# Mutating an antibody against a Thermococcus DUF86 protein

The target is a DUF86 domain-containing protein from Thermococcus, possibly a single domain of it: MKVRELLEILDETIAAVRIAIVSNQQRALESPHTSYEFTQRAIELQEDLDDLLKARDLLTRLDPEDDVENHFSREELEKFLKLLELLQKADAHAY

The starting antibody Fv, with heavy and light chains each numbered sequentially: VH: EVQLVESGGGLVKPGGSLKLSCAASGFTFSSSWMSWVRQTPEKRLEWVAMINRDGSNKYYPDSVKGRFTISRDNAKNTLYLQMSSLRSEDTAMYYCARGKRLQGFDYWGQGTLVTVSA VL: DIQMTQSPASQSASLGESVTITCLASQTVGEILAWYQQKPGKSPQLLIYAASLLQDGVPSRFSGSGSGTKFSFKISSLQAEDFVSYYCQQSNSYPYTFGGGTKLEIK

Predicted structure:
Amino acid sequence: MKVRELLEILDETIAAVRIAIVSNQQRALESPHTSYEFTQRAIELQEDLDDLLKARDLLTRLDPEDDVENHFSREELEKFLKLLELLQKADAHAY
Amino acid sequence: EVQLVESGGGLVKPGGSLKLSCAASGFTFSSSWMSWVRQTPEKRLEWVAMINRDGSNKYYPDSVKGRFTISRDNAKNTLYLQMSSLRSEDTAMYYCARGKRLQGFDYWGQGTLVTVSA
Amino acid sequence: DIQMTQSPASQSASLGESVTITCLASQTVGEILAWYQQKPGKSPQLLIYAASLLQDGVPSRFSGSGSGTKFSFKISSLQAEDFVSYYCQQSNSYPYTFGGGTKLEIK
């Protein structure tokens, strides 16, 4: 896997998280009885977004054609990709 | 390397108050979500509070909401739990734990015992 | 609240055997489920998060699987130190909730 390919997956995840933040913020305004839960979810997602942006900043300093495994173990990469997948899916299922 | 050390537990009467502390070291405390988790004498684990990185957001289950307050002092690397209106069912070992939603609680302190008895 | 039903509550096994512990969630938790080990007199320790990912330093004889409402935790080739208690925990939705625990005893 090339660094540019991992960045593509990361950017897709960042976009999904940004949408989920706005969705939960809007649901909090529309649903006074459950606004606490939607507000909590949006704050969690914002902090997740901050972490994704830090990871993006680190990855953009690498050669986009370099192999990701030159910088991360196979295990680390697999764990990171799984967490990105969960962020894309878990936020869709939250509401 | 990572260390979490709880203190402040003890014996209190019902209706009393107690403040727990958790001293953190070996990691960037201000970048971590922190929780309190208790274990009852029956060995049930119950999450009782969570706080985000800067302390702007705090979360509680209904069983303790309005009675317990989580707080943090990032300058002192310390997490707190203010407990009030204590009941006998609050008797438990109280653990300080680090962790976020997707990654679980990856480090726990040794616990501090709170006993609520007449 | 999401109720986690953990089974069995206790299990006997011999060294070198394999065991499976199950957690059922009352609502879907996606894959956002963790497994903890607790030795007597000690705090819980994270073994598995995100249903199937091993925490750093955890032996590969521990594994987890499942999604939605049904989750399994397996210990292959049981070692003497494995005969302790295990808990599942969901963190998909507030409040976070734990299973009732499983005590693993040597036969």
């Amino acid at each position: 896997m090339k660094v540019r390919e991992l960045l593509e997956i990361l950017d897709e995840t960042i976009a999904a998280v940004r949408i989920a933040i706005v969705s939960n913020q809007q649901r909090a305004l529309e649903s006074p009885h459950t606004s606490y839960e939607f507000t909590q979810r949006a704050i969690e997602l914002q902090e997740d977004l901050d972490d994704l942006l830090k990871a993006r900043d680190l990855l953009t300093r690498l050669d986009p054609e370099d192999d990701v495994e030159n910088h991360f173990s196979r295990e680390e990469l697999e764990k990171f990709l799984k967490l990105l997948e969960l962020l894309q899916k878990a936020d869709a299922h939250a509401y | 390397e990572v260390q979490l050390v709880e203190s402040g537990g003890g014996l209190v009467k019902p209706g009393g108050s107690l403040k727990l502390s958790c001293a953190a070291s070996g990691f960037t405390f201000s970048s971590s979500w922190m929780s309190w988790v208790r274990q009852t004498p029956e060995k049930r684990l119950e999450w009782v509070a969570m706080i985000n990185r800067d302390g702007s957001n705090k979360y509680y289950p209904d069983s303790v909401k309005g009675r317990f307050t989580i707080s943090r002092d990032n300058a002192k690397n310390t997490l707190y739990l203010q407990m009030s209106s204590l009941r006998s069912e609050d008797t438990a070992m109280y653990y300080c734990a680090r962790g976020k939603r997707l990654q679980g609680f990856d480090y726990w302190g040794q616990g501090t015992l709170v006993t609520v008895s007449a | 609240d999401i109720q986690m039903t953990q089974s069995p509550a206790s299990q006997s096994a011999s060294l070198g055997e394999s065991v499976t512990i199950t957690c059922l969630a009352s609502q879907t938790v996606g894959e956002i489920l963790a497994w903890y080990q607790q030795k007597p007199g000690k705090s819980p320790q994270l073994l598995i998060y995100a249903a199937s990912l091993l925490q750093d330093g955890v032996p590969s004889r521990f594994s987890g699987s499942g999604s939605g409402t049904k989750f399994s935790f397996k210990i292959s080739s049981l070692q003497a130190e494995d005969f302790v208690s295990y808990y599942c925990q969901q963190s998909n939705s507030y409040p976070y909730t734990f299973g009732g625990g499983t005590k693993l005893e040597i036969k």

Nothing here is measured: every structure and outcome is a computed prediction.

## 1. Heavy R53N

Q: Heavy Arg53, in CDR-H2, lies against target Glu47 and forms salt bridges with it and target Asp51. What does R53N do?

A: The candidate underperforms in silico, so the starting design remains the current lead. Asn53 hydrogen-bonds to target Glu47, but a short, neutral amide is probably a poor substitute for a positive charge reaching both acids.

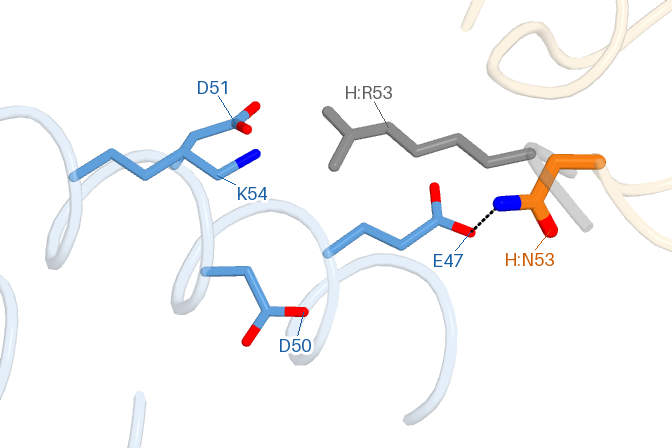
Heavy R53N, with the old side chain gray, the new one orange, and target Glu47, Asp50, Asp51 and Lys54 blue. Here and below, any dashes link polar atoms that lie close in one sampled model; the text follows the consensus of the predictions, so the two can differ.

## 2. Light D56S

Q: Light Asp56, in CDR-L2, forms a salt bridge with target Lys79. How does D56S fare?

A: The mutation is predicted to be harmless but no real gain, and is not kept. Ser56 has no lasting target contact, and heavy Lys58 loses a backbone hydrogen bond to target Tyr36. The salt bridge seems to contribute little.

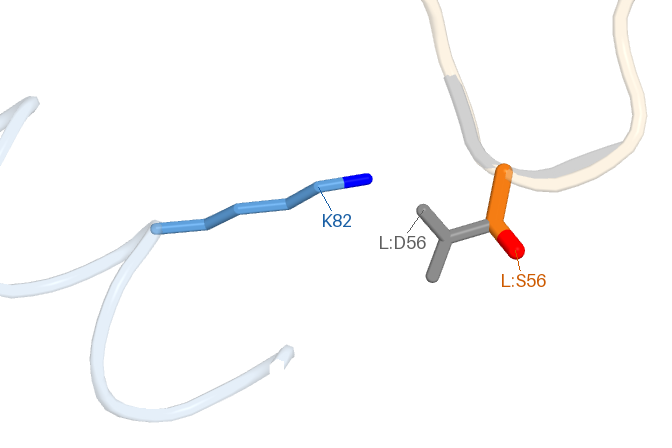
Light D56S near target Lys82, with the old binder overlaid on the new pose.

## 3. Heavy R101K

Q: Heavy Arg101, in CDR-H3, rests against target Arg41, another positive residue. What follows from R101K?

A: This candidate outperforms the current lead in silico and replaces it. The binder shifts, and Lys101 meets target Tyr95 while staying near target Arg41. Heavy Leu102 also reaches Tyr95, and heavy Tyr59 hydrogen-bonds to target Glu44. Since the like charges remain close, the benefit may come from the adjusted fit.

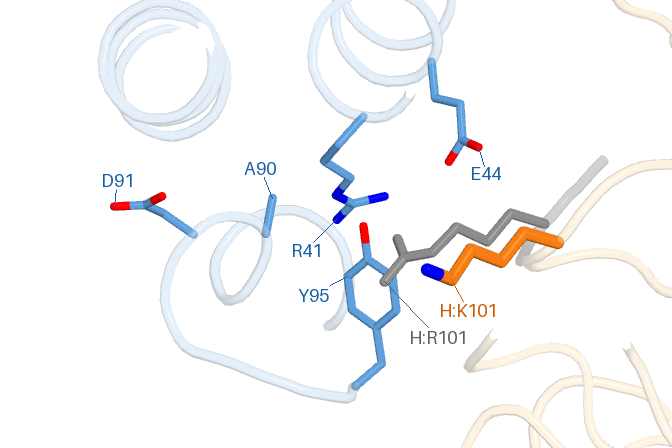
Heavy R101K with target Arg41, Glu44 and Tyr95.

## 4. Light E31Q

Q: Light Glu31, in CDR-L1, now forms salt bridges with target Lys82 and Lys89, touches target Leu86 and sits near the target's acidic Glu85. What is the effect of E31Q?

A: It is predicted to be harmful and is dropped. Gln31 still touches Leu86 and hydrogen-bonds to Lys82, but the salt bridges vanish. Attraction to the lysines apparently outweighs repulsion from Glu85.

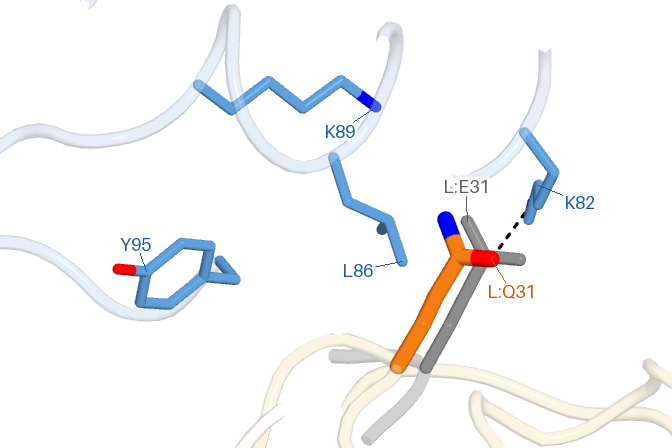
Light E31Q with target Lys82, Leu86 and Lys89.

## 5. Light E31D

Q: Light E31D keeps the charge that pairs with target Lys82 and Lys89, on a side chain one carbon shorter. How does it compare?

A: It underperforms in silico, and Glu31 stays. Asp31 holds target Lys82 and Leu86 but misses Lys89, while heavy Tyr59 loses its hydrogen bond to target Glu44. Reach seems to matter here as well as charge.

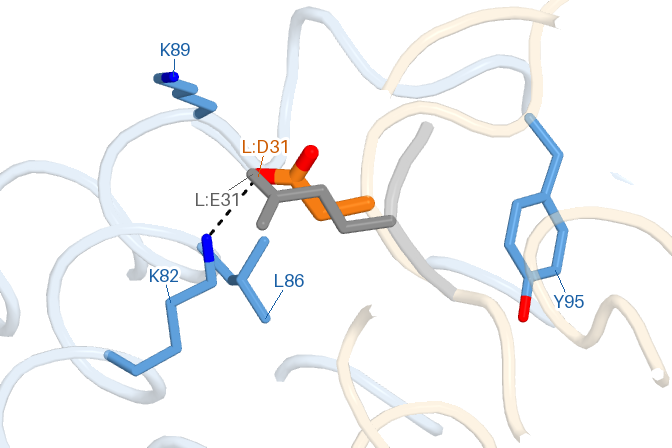
Light E31D with target Lys82, Leu86 and Lys89.

## 6. Heavy Q103L

Q: Heavy Gln103, in CDR-H3, makes no consistent contact with the target. What happens with Q103L?

A: The mutation is predicted to be helpful and joins R101K in the current lead. Leu103 settles against target Leu83, plausibly extending the hydrophobic contact around target Leu86 and Leu87. Elsewhere, heavy Asn57 gains a hydrogen bond to the backbone of target Gln40, and heavy Leu102 leaves target Tyr95.

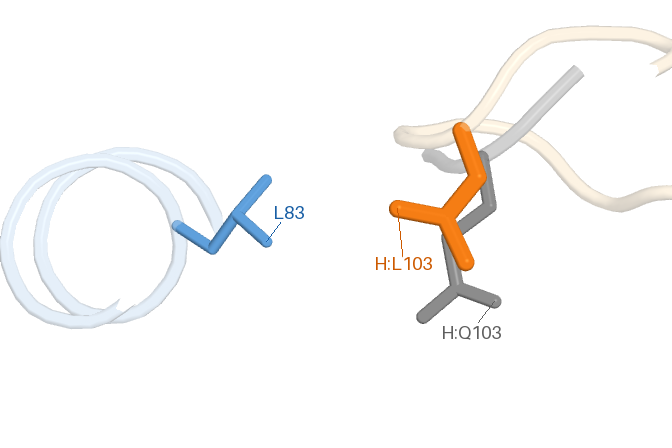
Heavy Q103L with target Leu83.

## 7. Light D56W

Q: Light Asp56 still pairs with target Lys79. What if D56W puts a large aromatic ring there?

A: The candidate underperforms badly in silico and is discarded. No reliable placement on the target emerges, so contacts cannot explain the result. Because serine is tolerated, tryptophan's bulk or hydrophobicity is a likelier cause than the lost charge.

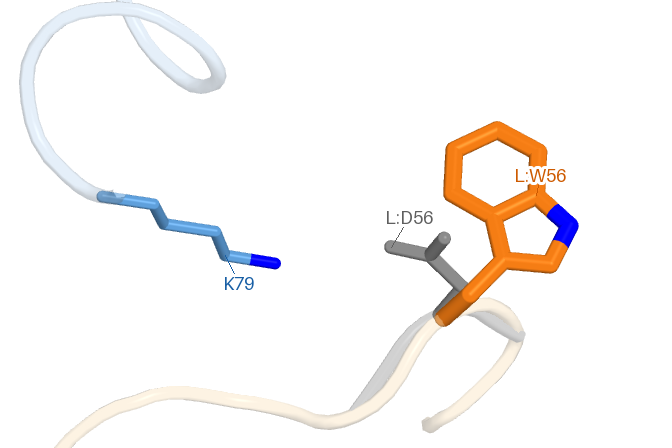
Light D56W overlaid on the earlier design's pose, with target Lys79.

## 8. Light S52D

Q: Light Ser52, in CDR-L2, has no stable partner on the target. What does the negative charge of S52D do?

A: The candidate outperforms the current lead in silico, and S52D is carried forward. Asp52 forms a salt bridge with target Lys82, and light Ala50 gains a backbone hydrogen bond to that lysine. With light Glu31 already there, the added acid probably holds Lys82 more firmly.

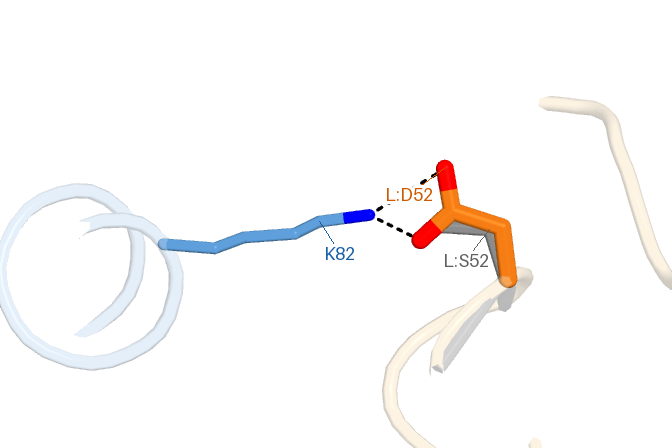
Light S52D with target Lys82.

## 9. Heavy R53P

Q: Heavy Arg53 continues to bridge target Glu47 and Asp51. How does R53P fare?

A: It is predicted to be very harmful and is not kept. Pro53 makes no lasting contact, and heavy Trp33 loses its hydrogen bond to Glu47. A new salt bridge from heavy Lys101 to target Glu44 does not compensate. Lost charge pairing is the likely cause, perhaps compounded by proline's rigid backbone.

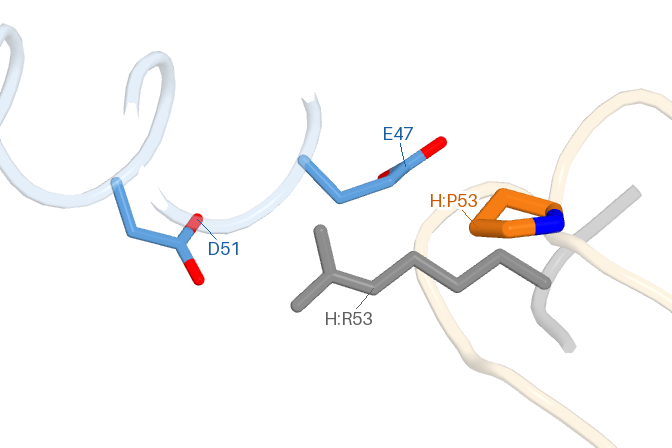
Heavy R53P with target Glu47 and Asp51.

## 10. Heavy R53L

Q: Heavy R53L offers target Glu47 and Asp51 a flexible hydrophobic side chain in place of arginine. What results?

A: This candidate underperforms severely in silico, so Arg53 stays. Leu53 finds no steady partner, the binder shifts, and heavy Asn57 loses its hold on target Gln40. Every replacement tried here removes the positive charge, and asparagine may suffer least because it can still hydrogen-bond to Glu47.

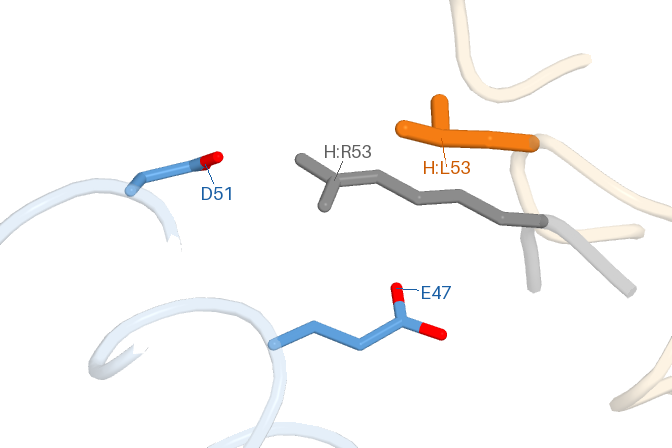
Heavy R53L with target Glu47 and Asp51.

## 11. Light L53W

Q: Light Leu53, in CDR-L2, lies against target Lys79 and Lys82. What comes of enlarging it with L53W?

A: The mutation is predicted to be strongly harmful and is dropped. The modelled complex is too uncertain for its contacts to be read. Possibly leucine fits along the lysines' hydrocarbon stems where tryptophan cannot.

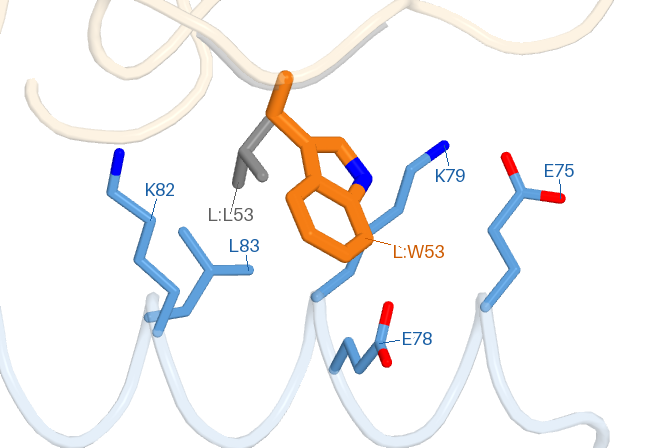
Light L53W overlaid on the earlier design's pose, with target Glu75, Glu78, Lys79, Lys82 and Leu83.

## 12. Heavy N57F

Q: Heavy Asn57, in CDR-H2, touches target Gln40 and Ile43 and hydrogen-bonds to the Gln40 backbone. What does N57F change?

A: The candidate underperforms by a wide margin in silico and is set aside. Phe57 touches the same residues, but its ring cannot supply the hydrogen bond. That loss or the extra bulk may be responsible, although the contacts do not fully explain so large a drop.

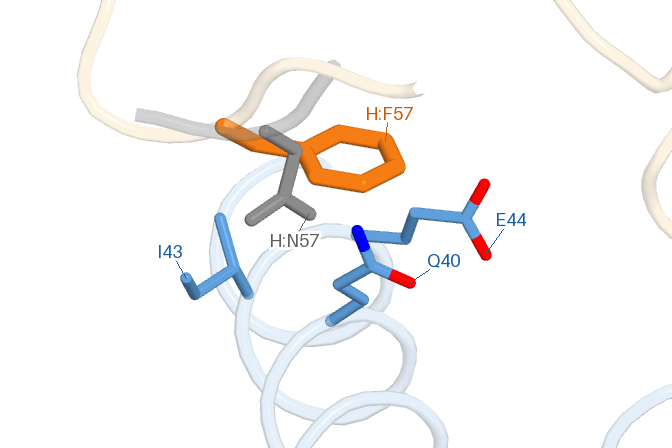
Heavy N57F with target Gln40, Ile43 and Glu44.

## 13. Heavy Y59T

Q: Heavy Tyr59, in CDR-H2, rests against target Gln40. How does the smaller side chain of Y59T do?

A: It is predicted to be harmful, and the current lead stands. Thr59 hydrogen-bonds to Gln40, and heavy Lys58 gains a backbone hydrogen bond to target Tyr36. These polar contacts apparently cannot replace the ring's broad packing surface.

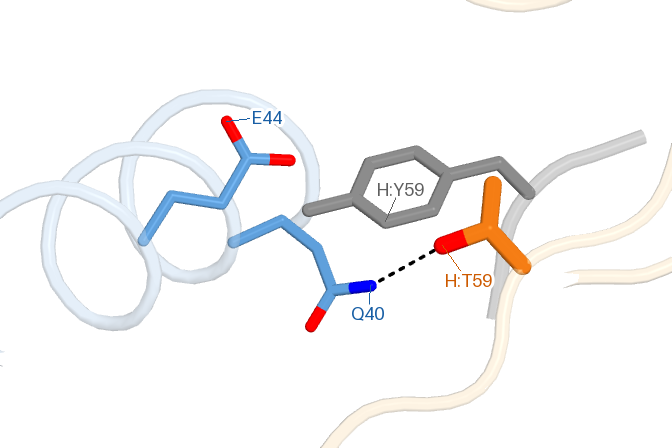
Heavy Y59T with target Gln40 and Glu44.

## 14. Light L53R

Q: Light Leu53 touches target Lys79 and Lys82. What happens when L53R makes it long and positive?

A: In silico the candidate underperforms sharply, and Leu53 is retained. Light Arg53 forms a salt bridge with target Glu85 but presses against the positive Lys82. The binder shifts, and heavy Asn57 loses its bond to the target Gln40 backbone. Repulsion may contribute, as may size, given the tryptophan result.

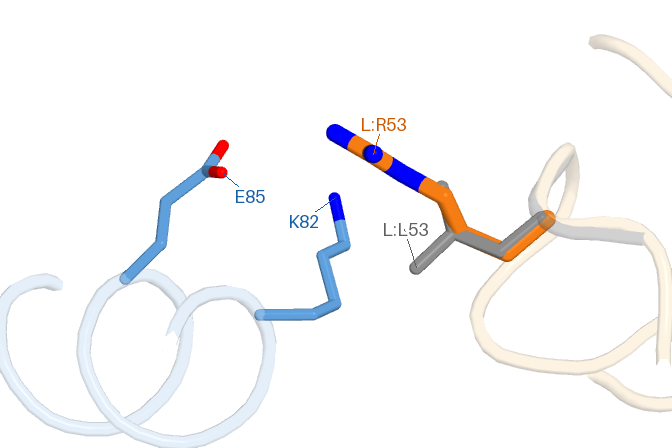
Light L53R with target Lys82 and Glu85, the old binder overlaid on the new pose.

## 15. Heavy Y59S

Q: Heavy Y59S swaps the ring lying against target Gln40 for a small hydroxyl side chain. What is the outcome?

A: The mutation is predicted to be harmful and is not adopted. Ser59 has no persistent contact, and the backbone hydrogen bond of heavy Lys58 moves from target Gln40 to Tyr36. As with threonine, lost packing is the probable reason.

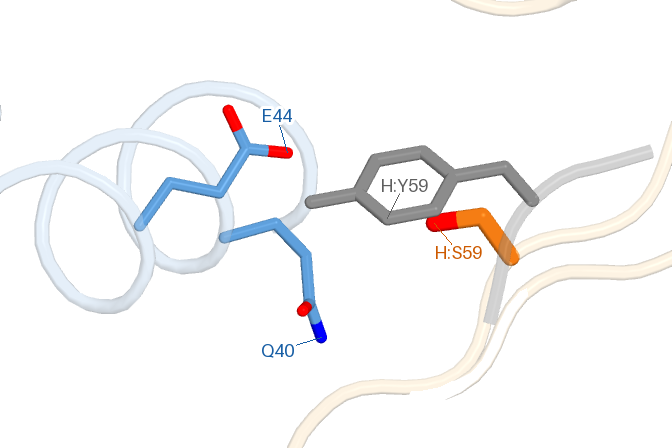
Heavy Y59S with target Gln40 and Glu44.

## What the predictions favor

The best design carries heavy R101K/Q103L and light S52D. It far outperforms the start in silico, with moderate confidence in its predicted interface.

Its sequence: VH: EVQLVESGGGLVKPGGSLKLSCAASGFTFSSSWMSWVRQTPEKRLEWVAMINRDGSNKYYPDSVKGRFTISRDNAKNTLYLQMSSLRSEDTAMYYCARGKKLLGFDYWGQGTLVTVSA VL: DIQMTQSPASQSASLGESVTITCLASQTVGEILAWYQQKPGKSPQLLIYAADLLQDGVPSRFSGSGSGTKFSFKISSLQAEDFVSYYCQQSNSYPYTFGGGTKLEIK

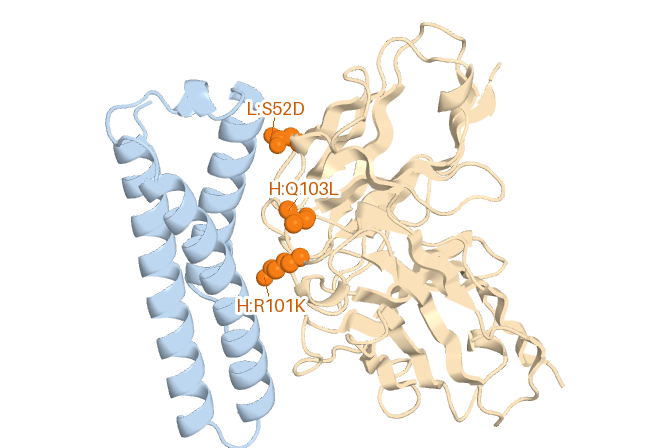
The final complex, with the target pale blue, the binder pale orange, and heavy R101K/Q103L and light S52D as orange spheres.

The predictions favor matching charges on both chains. Target Glu47 and Asp51 call for a long, positive side chain, heavy Arg53, while the area around target Lys82 calls for acids: light Asp52 and the full reach of light Glu31. Heavy Trp33, Asn52 and Lys100 also contact the target's acidic region, but their importance is untested.

They also favor well-fitted packing: heavy Leu103 on target Leu83, light Leu53 along target Lys79 and Lys82, and the ring of heavy Tyr59 and small amide of heavy Asn57 at target Gln40. At heavy position 101, lysine is preferred to arginine.

The changes to avoid are uncharged residues at heavy 53, a neutral or shorter side chain at light 31, small residues at heavy 59, arginine at light 53, and bulky aromatics at heavy 57, light 53 or light 56. Light 56 can give up its salt bridge for serine at little predicted cost, yet it does not accept tryptophan.